User: The target is the ribosomal processing cysteine protease Prp from Bacillales: MIIVRIFRNSHGAIQSFKVKGHAGYAKAGEDIVCAGVSVVTVGTVNSIESLTGILLDATMHDGFLSGVVPHIEDEFTSSKVQLLLESMVVMLNDVAESYGEYIQIEDVII

The starting antibody Fv, numbered sequentially along each chain, is: VH: QVQLVQSGAEVKKPGASVKVSCKAFGYTFTKLVIHWVRQAPGQGLEWVGWISFVQGRTRYAQKFQGRVTMTRDTSISTAYMELSRLRSDDTAVYYCARLGRYGLGPTVSWGQGTMVTVSS VL: DIQMTQSPSSVSASVGDRVTIACQASQYIFFYVNWYQQRPGKAPQLLIYAASNLQSGVPSRFSGSGSGTDFTLTINSLQPEDFATYYCQQHVLGVATFGGGTKLEIK

Predicted structure:
């Protein structure tokens, strides 16, 4: 099972996210649930860099991915980063709707 | 299109420092992330790190932690890589590069390279 | 970090031959792979992006394939100007990792 945690501050802004585990849908390299989650999460990190110039503090190793939103001075840039992260959450929830046995998504208020 | 132009070749003694510059030409300077990649003679490409123009934030490959410092001057659209406590195995061509994303097509650009020779 | 294992380290071939170069990632990276050609004394030049997309201006005899962990660069009908070193590169999460390179030598 994949566990996705979205860490939000008291105003609802995404501060970080963590993706842990393996879906167990199929073998490594053939697991479309792991594949879908990876494309959405890594694709969002890459999109944030390409569109805003912001690189998240991101780490990936087997069965784990994290992204931490750095401090962003410019409010317009920060809002674009938040929009892209909320888009990621929407897409992950779509995956969870179809593959709920293999992925769970949790909001964590910090 | 982003074009990257680097400073000229350097000859240094062991223990010295070198600072290589990379000037960006183009209209989207504030969104640039500049990567530094080196290549020793007859060897492969080795990633050194990146610097973000908008934030000034950096990430270094573990091998270079403590010896490399990357900075930028947004007023002249220039990134810098400084490598300290040089040793002979730091002899290499140092490239700056924009290693593109796939969104609206590739945005890859490489500087021409800067030869750094470290010799006694 | 993601490791990219490239093979062979060198290959010797004749003009007109078909050459295949392989690259394997240590973990699943989908299509986040670029291929570069580097001529002696020159900066690398992008050939293929996103595993299979040919960069503008690159001859159609070059092609890329694969997804996930296993990726291939193919040169059909090798030409004398294809004498160079080829690198695969992943660009996941802002860190660039290169394969060890494949030196293509023309007989």
């Amino acid at each position: 099972m994949i566990i996705v945690r979205i860490f939000r501050n008291s105003h609802g802004a995404i501060q970080s996210f963590k993706v842990k585990g393996h879906a167990g849908y199929a073998k490594a390299g053939e697991d479309i649930v792991c594949a879908g989650v990876s494309v959405v999460t890594v694709g969002t990190v890459n999109s944030i860099e390409s569109l805003t110039g912001i690189l998240l503090d991101a780490t990936m190793h087997d069965g784990f991915l994290s992204g931490v939103v750095p401090h962003i001075e410019d409010e317009f840039t920060s809002s674009k980063v938040q929009l892209l992260l909320e888009s990621m959450v929407v897409m992950l929830n779509d995956v969870a709707e179809s593959y709920g046995e293999y992925i769970q998504i949790e909001d964590v208020i910090i | 299109q982003v074009q990257l132009v680097q400073s000229g070749a350097e000859v240094k003694k062991p223990g010295a420092s070198v600072k290589v510059s990379c000037k960006a030409f183009g209209y989207t300077f504030t969104k640039l992330v500049i990567h530094w990649v080196r290549q020793a003679p007859g060897q492969g490409l080795e990633w050194v790190g990146w610097i973000s123009f908008v934030q000034g934030r950096t990430r270094y490959a573990q091998k270079f932690q403590g010896r490399v410092t990357m900075t930028r001057d947004t007023s002249i659209s220039t990134a810098y890589m400084e490598l300290s406590r040089l040793r002979s195995d730091d002899t290499a061509v140092y490239y700056c590069a924009r290693l593109g994303r796939y969104g609206l097509g590739p945005t890859v650009s490489w500087g021409q390279g800067t030869m750094v020779t470290v010799s006694s | 970090d993601i490791q990219m294992t490239q093979s062979p380290s060198s290959v010797s071939a004749s003009v007109g031959d078909r050459v295949t170069i392989a690259c394997q990632a240590s973990q699943y990276i989908f299509f986040y792979v670029n291929w570069y050609q580097q001529r002696p004394g020159k900066a690398p030049q992008l050939l293929i992006y996103a595993a299979s997309n040919l960069q503008s201006g690159v001859p159609s005899r070059f092609s890329g394939s694969g997804s996930g962990t296993d990726f291939t660069l193919t040169i059909n009908s090798l030409q004398p100007e294809d004498f160079a070193t080829y690198y695969c590169q992943q660009h996941v999460l802002g860190v660039a990792t290169f394969g060890g390179g494949t030196k293509l030598e023309i007989k």

Reply: Every structure and binding outcome here is computed, and none is measured.

User: Does light-chain F30→D + G94→K reduce the binder's affinity for the target?

Reply: Yes, predicted affinity falls sharply. Light-chain F30, in CDR-L1, rests against target A35, S38 and V39, while light-chain G94, in CDR-L3, only grazes target E49 and L55. The variant cannot be placed reliably, so its contacts are unknown. Aspartate probably suits the largely nonpolar patch less well than an aromatic ring, though the lysine may share the blame. The starting design remains the template for further mutations.

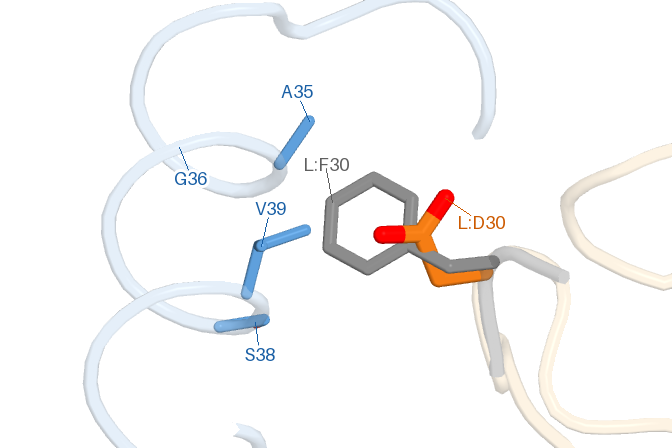
Light-chain F30→D is overlaid on the template's pose, with the old side chain gray, the new one orange, and target A35, G36, S38 and V39 blue. The close-ups each come from a single predicted structure, whose polar contacts are dashed; the description keeps to bonds found in a majority of the models.

User: Does light-chain L93→G + G94→A hurt binding?

Reply: Yes, it hurts predicted binding badly. Light-chain L93 reaches from CDR-L3 into a hydrophobic patch formed by target V42, V45, A58, M60 and L65. No dependable pose emerges for the variant. Glycine has no side chain to cover that patch, which is a likely cause, although the neighboring alanine is not tested separately.

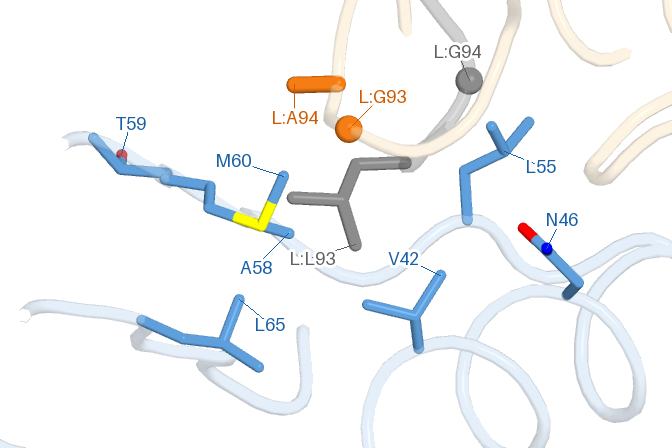
Light-chain L93→G + G94→A is overlaid on the template's pose near target V42, L55, A58, M60 and L65.

User: Would the heavy-chain Q55→L + light-chain Y32→F variant outcompete the template for the target?

Reply: No, it is predicted to lose. Heavy-chain Q55, in CDR-H2, brushes target I54 and H71, and light-chain Y32, in CDR-L1, leans on target V42. Both mutations remove groups capable of hydrogen bonding, but the old contacts don't explain the loss and the new pose is uncertain.

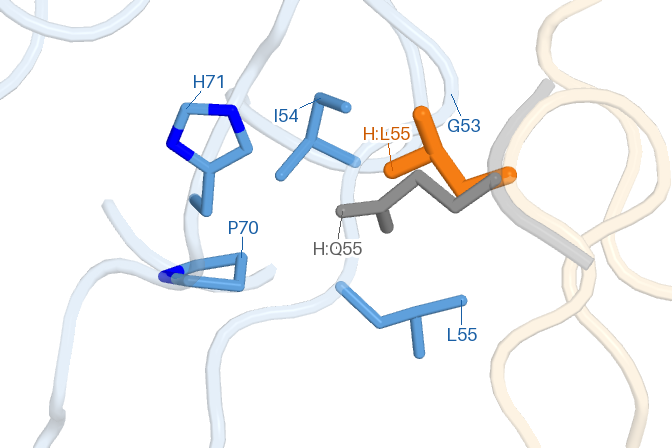
Heavy-chain Q55→L is overlaid on the template's pose beside target I54, P70 and H71.

User: Would you expect heavy-chain K31→L + Q55→V to loosen this binder's hold?

Reply: Yes, the modelled hold loosens greatly. Heavy-chain K31, in CDR-H1, lies against target L51 and T52 and hydrogen-bonds to the backbone of that L51. The variant has no trustworthy pose, but a leucine side chain cannot donate this bond. That may matter more than the faint contacts of heavy-chain Q55, though the effects are not separated.

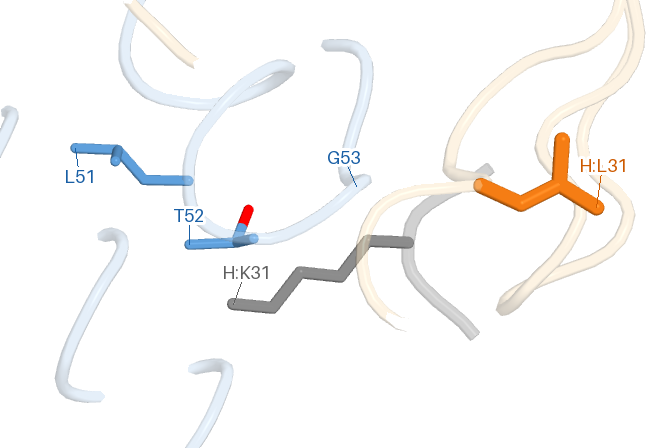
Heavy-chain K31→L is overlaid on the template's pose next to target L51, T52 and G53.

User: How's binding affected by heavy-chain K31→R + R57→V?

Reply: Very negatively, in the prediction. Heavy-chain R57, in CDR-H2, hydrogen-bonds to the target's L55 backbone, forms a salt bridge with its D57 and touches its P70. Valine's side chain can make neither polar interaction. Arginine at heavy-chain 31 keeps the charge, but its larger tip may fit differently against target L51. Without a reliable new pose, either change could be responsible.

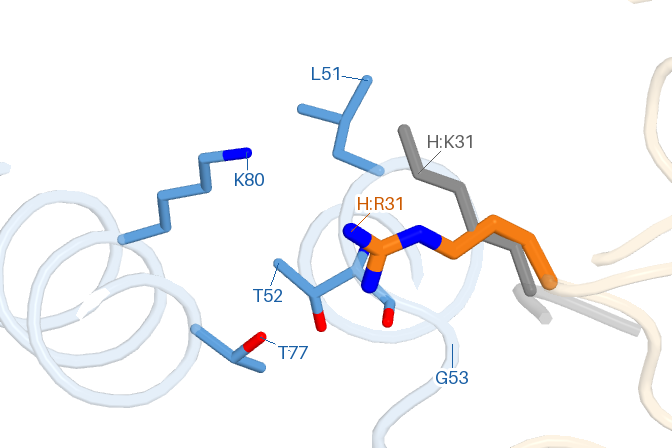
Heavy-chain K31→R is overlaid on the template's pose among target L51, T52, T77 and K80.

User: Will the target be bound less tightly after light-chain Y32→F + G94→P?

Reply: Yes, less tightly, as computed. Phenylalanine keeps the ring that meets target V42 but drops the hydroxyl. Proline replaces a flexible glycine near target E49 and L55 and could distort CDR-L3. The variant's placement is too uncertain to tell which matters.

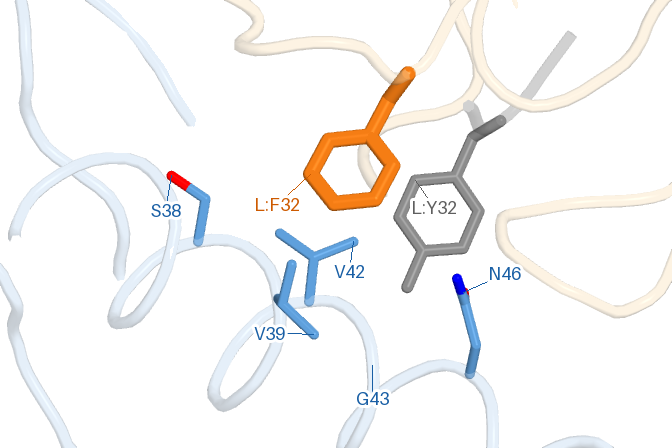
Light-chain Y32→F is shown with target S38, V39, V42 and N46.

User: Does heavy-chain P106→D + light-chain G94→T reduce affinity?

Reply: No, predicted affinity increases. Where glycine hardly reaches the target, light-chain T94 now sits against target L55, plausibly using its methyl group to cover the leucine. Elsewhere, heavy-chain V54 gains contact with target I54, and heavy-chain Q55 with target I72. Heavy-chain 106, in CDR-H3, makes no lasting contact before or after, though an indirect contribution is possible. Both mutations enter the template.

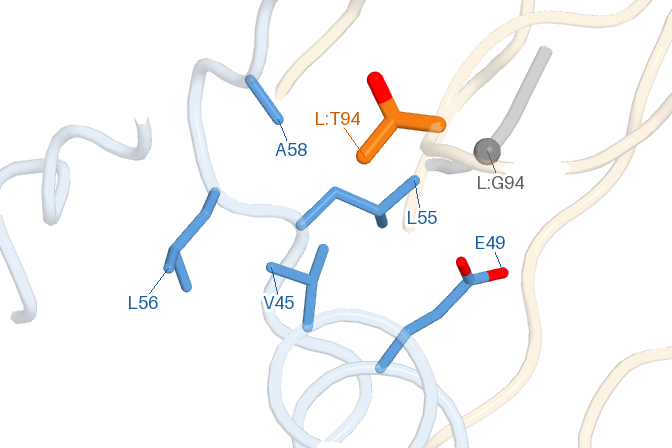
Light-chain G94→T is shown with target V45, E49, L55 and A58.

User: Does heavy-chain R101→I + light-chain Y32→V hurt binding?

Reply: Yes, modelled binding suffers severely. In the template, heavy-chain R101 of CDR-H3 hydrogen-bonds to target N46 and pairs with the negative charge of target E49. Isoleucine offers neither interaction, and valine at light-chain 32 may be too short to reach target V42. No convincing pose remains, perhaps because both mutations weaken contact with this helical stretch.

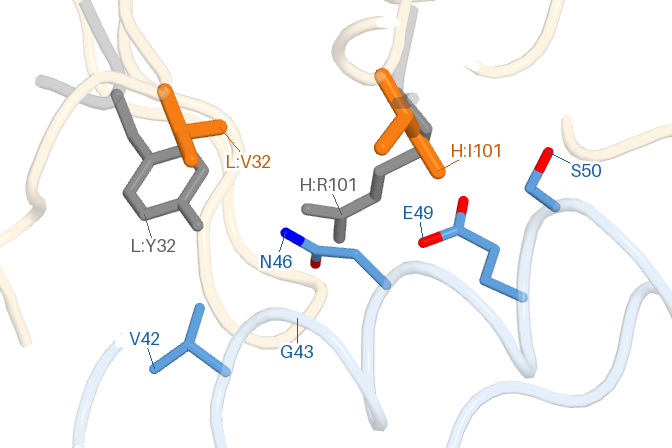
Heavy-chain R101→I + light-chain Y32→V is shown with target V42, N46, E49 and S50.

User: Would heavy-chain R57→K + light-chain Y32→F outcompete the template?

Reply: No, it is expected to lose by a wide margin. Lysine keeps the charge but may not bridge the target's L55 backbone and D57 as arginine does. The new contacts cannot be read with confidence. Light-chain Y32→F has now lost alongside three different partners, which suggests that the hydroxyl matters without proving it.

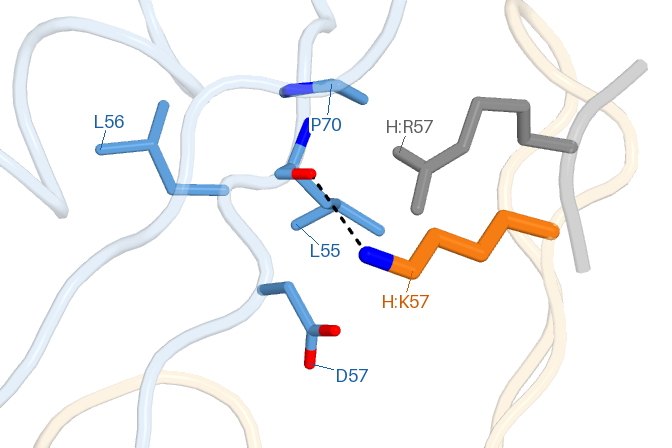
Heavy-chain R57→K is shown with target L55, D57 and P70.

User: Would you expect light-chain Q27→S + L93→M to loosen the hold?

Reply: No, the predicted hold is about the same. Light-chain Q27, in CDR-L1, hydrogen-bonds to the target's M60 backbone, whereas the shorter serine only skims target H61 and D62. Light-chain M93 keeps leucine's contacts with target V42, V45, A58 and M60 and also reaches L65. A flexible hydrophobic side chain seems acceptable there, and might offset the lost bond. Neither mutation is kept.

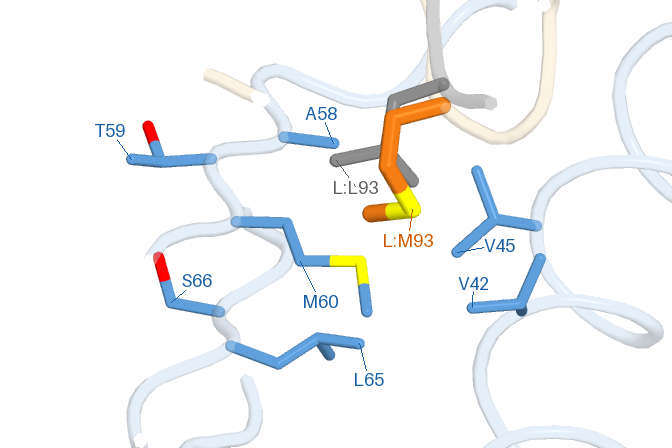
Light-chain L93→M is shown with target V42, V45, A58, M60 and L65.

User: How's binding affected by heavy-chain V33→Y + light-chain Y28→H?

Reply: Negatively, with a large predicted loss. Heavy-chain V33, in CDR-H1, touches target L55, while light-chain Y28, in CDR-L1, has only glancing contact with target M60. The variant finds no clear placement. A bulky tyrosine may crowd the space around target L55, although the histidine could also contribute.

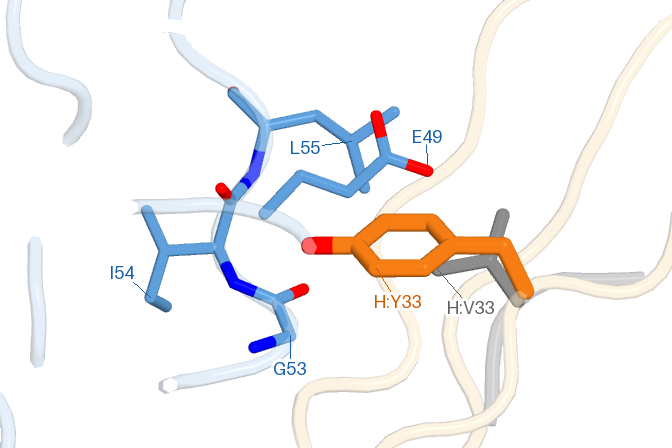
Heavy-chain V33→Y is overlaid on the template's pose near target E49, I54 and L55.

User: Will the target be bound less tightly after heavy-chain R59→E + light-chain L93→F?

Reply: Yes, the prediction is for weaker binding. Light-chain F93 keeps leucine's contacts and adds target T59 and L65, so touching more residues is no guarantee of a gain. Heavy-chain 59, in CDR-H2, loses its faint contact with target A58, and glutamate might be repelled by target D57.

Neighboring contacts shift too. Heavy-chain Q55 gives up target I72 and its hydrogen bond to the target's H71 backbone, and takes over target I54 from heavy-chain V54. Heavy-chain V33 gains target E49. Either mutation could drive this rearrangement.

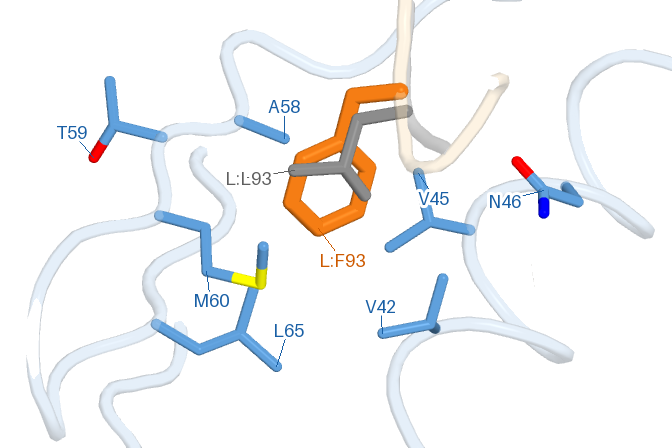
Light-chain L93→F is shown with target V42, V45, T59, M60 and L65.

User: Does heavy-chain K31→I + light-chain T94→N reduce affinity?

Reply: Yes, computed affinity drops steeply. Isoleucine cannot reproduce lysine's hydrogen bond to the target's L51 backbone, and asparagine offers target L55 a more polar surface than threonine does. Both are plausible costs, but there is no credible new pose to check them against.

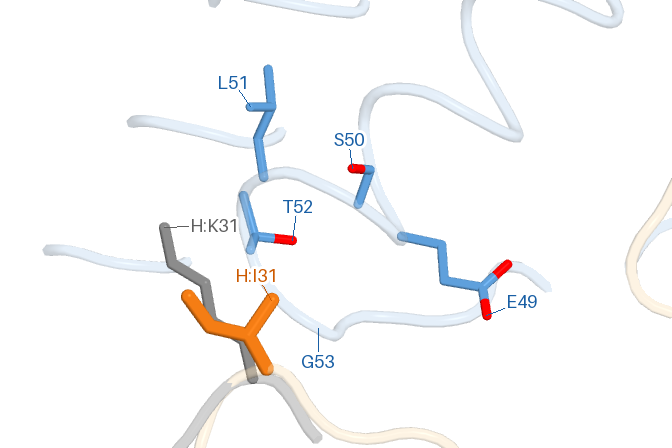
Heavy-chain K31→I is shown with target S50, L51, T52 and G53.

User: Does heavy-chain T28→N + light-chain H91→K hurt binding?

Reply: No, it is predicted to help. Light-chain H91, in CDR-L3, has no consistent target contact, but the longer, positively charged lysine forms a salt bridge with target E49. Heavy-chain R101 loses its own bridge to that glutamate, so lysine may simply be the better-placed partner. Heavy-chain 28, in CDR-H1, makes no stable contact either way, though its contribution cannot be excluded. The template takes both mutations.

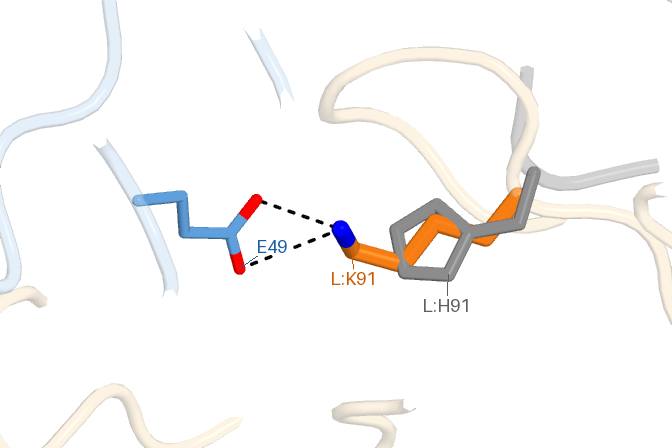
Light-chain H91→K is shown with target E49.

User: Would heavy-chain R57→Q + light-chain T94→I outcompete the template?

Reply: Yes, on the predictions it plausibly would. Heavy-chain Q57 loses arginine's contact with target P70 but keeps the hydrogen bond to the target's L55 backbone, so positive charge seems dispensable here. Light-chain I94 meets target L55 as threonine does, with a larger, wholly nonpolar side chain that probably suits leucine better. Heavy-chain Q55 also trades target I72 for I54. Neither mutation can take sole credit, and both join the template.

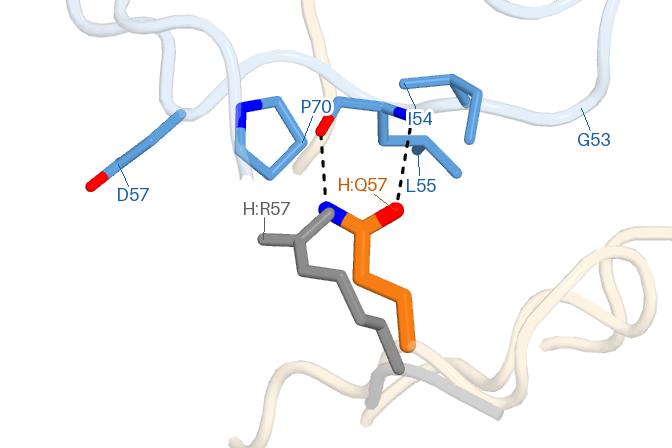
Heavy-chain R57→Q is shown with target I54, L55, D57 and P70.

User: Would you expect heavy-chain T58→A + light-chain V95→T to loosen the hold?

Reply: Yes, the modelled hold loosens. Neither heavy-chain 58 in CDR-H2 nor light-chain 95 in CDR-L3 touches the target consistently, before or after, so direct contacts don't explain it. Light-chain L93 loses target T59 and heavy-chain R101 gains target S50, which may reflect a shift in the loops. The template is unchanged.

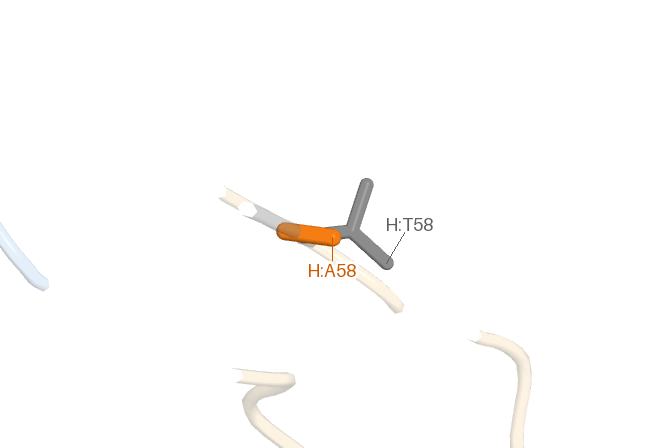
Heavy-chain T58→A is shown, with no target residue near enough to draw.

User: How's binding affected by heavy-chain Q55→W + light-chain L93→H?

Reply: Negatively, and the computed loss is large. In this template, heavy-chain Q55 touches target I54 and hydrogen-bonds to the backbone of target H71 and E73, an arrangement that bulky tryptophan is unlikely to match. Histidine would bring a polar ring to the hydrophobic patch around target V42, V45 and M60. Either could explain why the variant has no well-defined pose, and neither is kept.

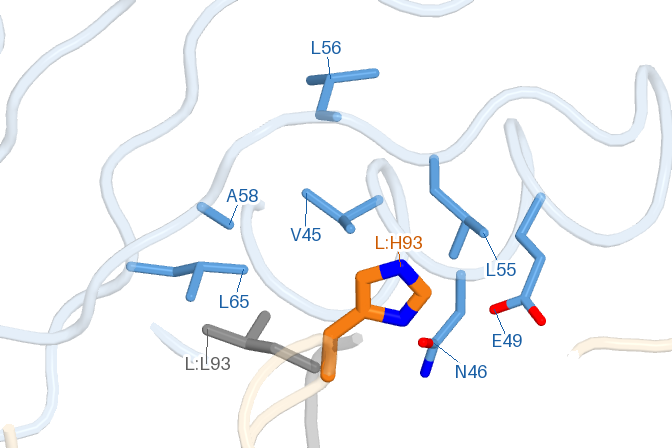
Light-chain L93→H is shown with target V45, L55, A58 and L65.

User: Which design is best overall?

Reply: The one carrying heavy-chain T28→N + R57→Q + P106→D and light-chain H91→K + G94→I, which is predicted to bind far better than the start: VH: QVQLVQSGAEVKKPGASVKVSCKAFGYNFTKLVIHWVRQAPGQGLEWVGWISFVQGQTRYAQKFQGRVTMTRDTSISTAYMELSRLRSDDTAVYYCARLGRYGLGDTVSWGQGTMVTVSS VL: DIQMTQSPSSVSASVGDRVTIACQASQYIFFYVNWYQQRPGKAPQLLIYAASNLQSGVPSRFSGSGSGTDFTLTINSLQPEDFATYYCQQKVLIVATFGGGTKLEIK

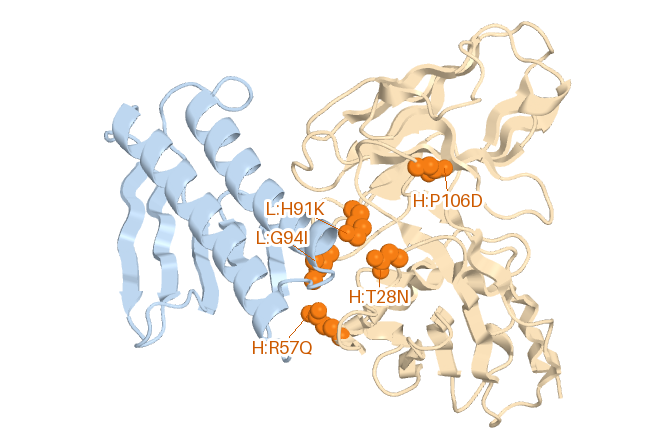
The final complex shows the target in pale blue and the binder in pale orange, with side chains that differ from the start as orange spheres.

User: What does this target want from a binder?

Reply: The predictions favor nonpolar cover in two places. The patch around target V42, V45 and M60 takes leucine, or perhaps methionine, at light-chain 93, flanked by light-chain F30, Y32 and V92. Target L55 is covered by heavy-chain V33 and W50 and a branched side chain at light-chain 94, isoleucine in the best design.

Around these, they favor hydrogen bonds to the target's backbone, from heavy-chain K31, S52, Q55 and Q57 and from light-chain Q27, which seems more replaceable. Long, positive side chains complete the modelled interface: light-chain K91 meets target E49, heavy-chain R59 meets target D57, and heavy-chain R101 meets target N46.

They disfavor designs with hydrophobic replacements at heavy-chain 31, 55, 57 or 101, bulk at heavy-chain 33, or acids at heavy-chain 59 or light-chain 30. The same goes for glycine, histidine or phenylalanine at light-chain 93, and even the conservative heavy-chain K31→R, heavy-chain R57→K and light-chain Y32→F appear only in losing designs. Because every design changes two residues at once, each single-position preference remains an inference.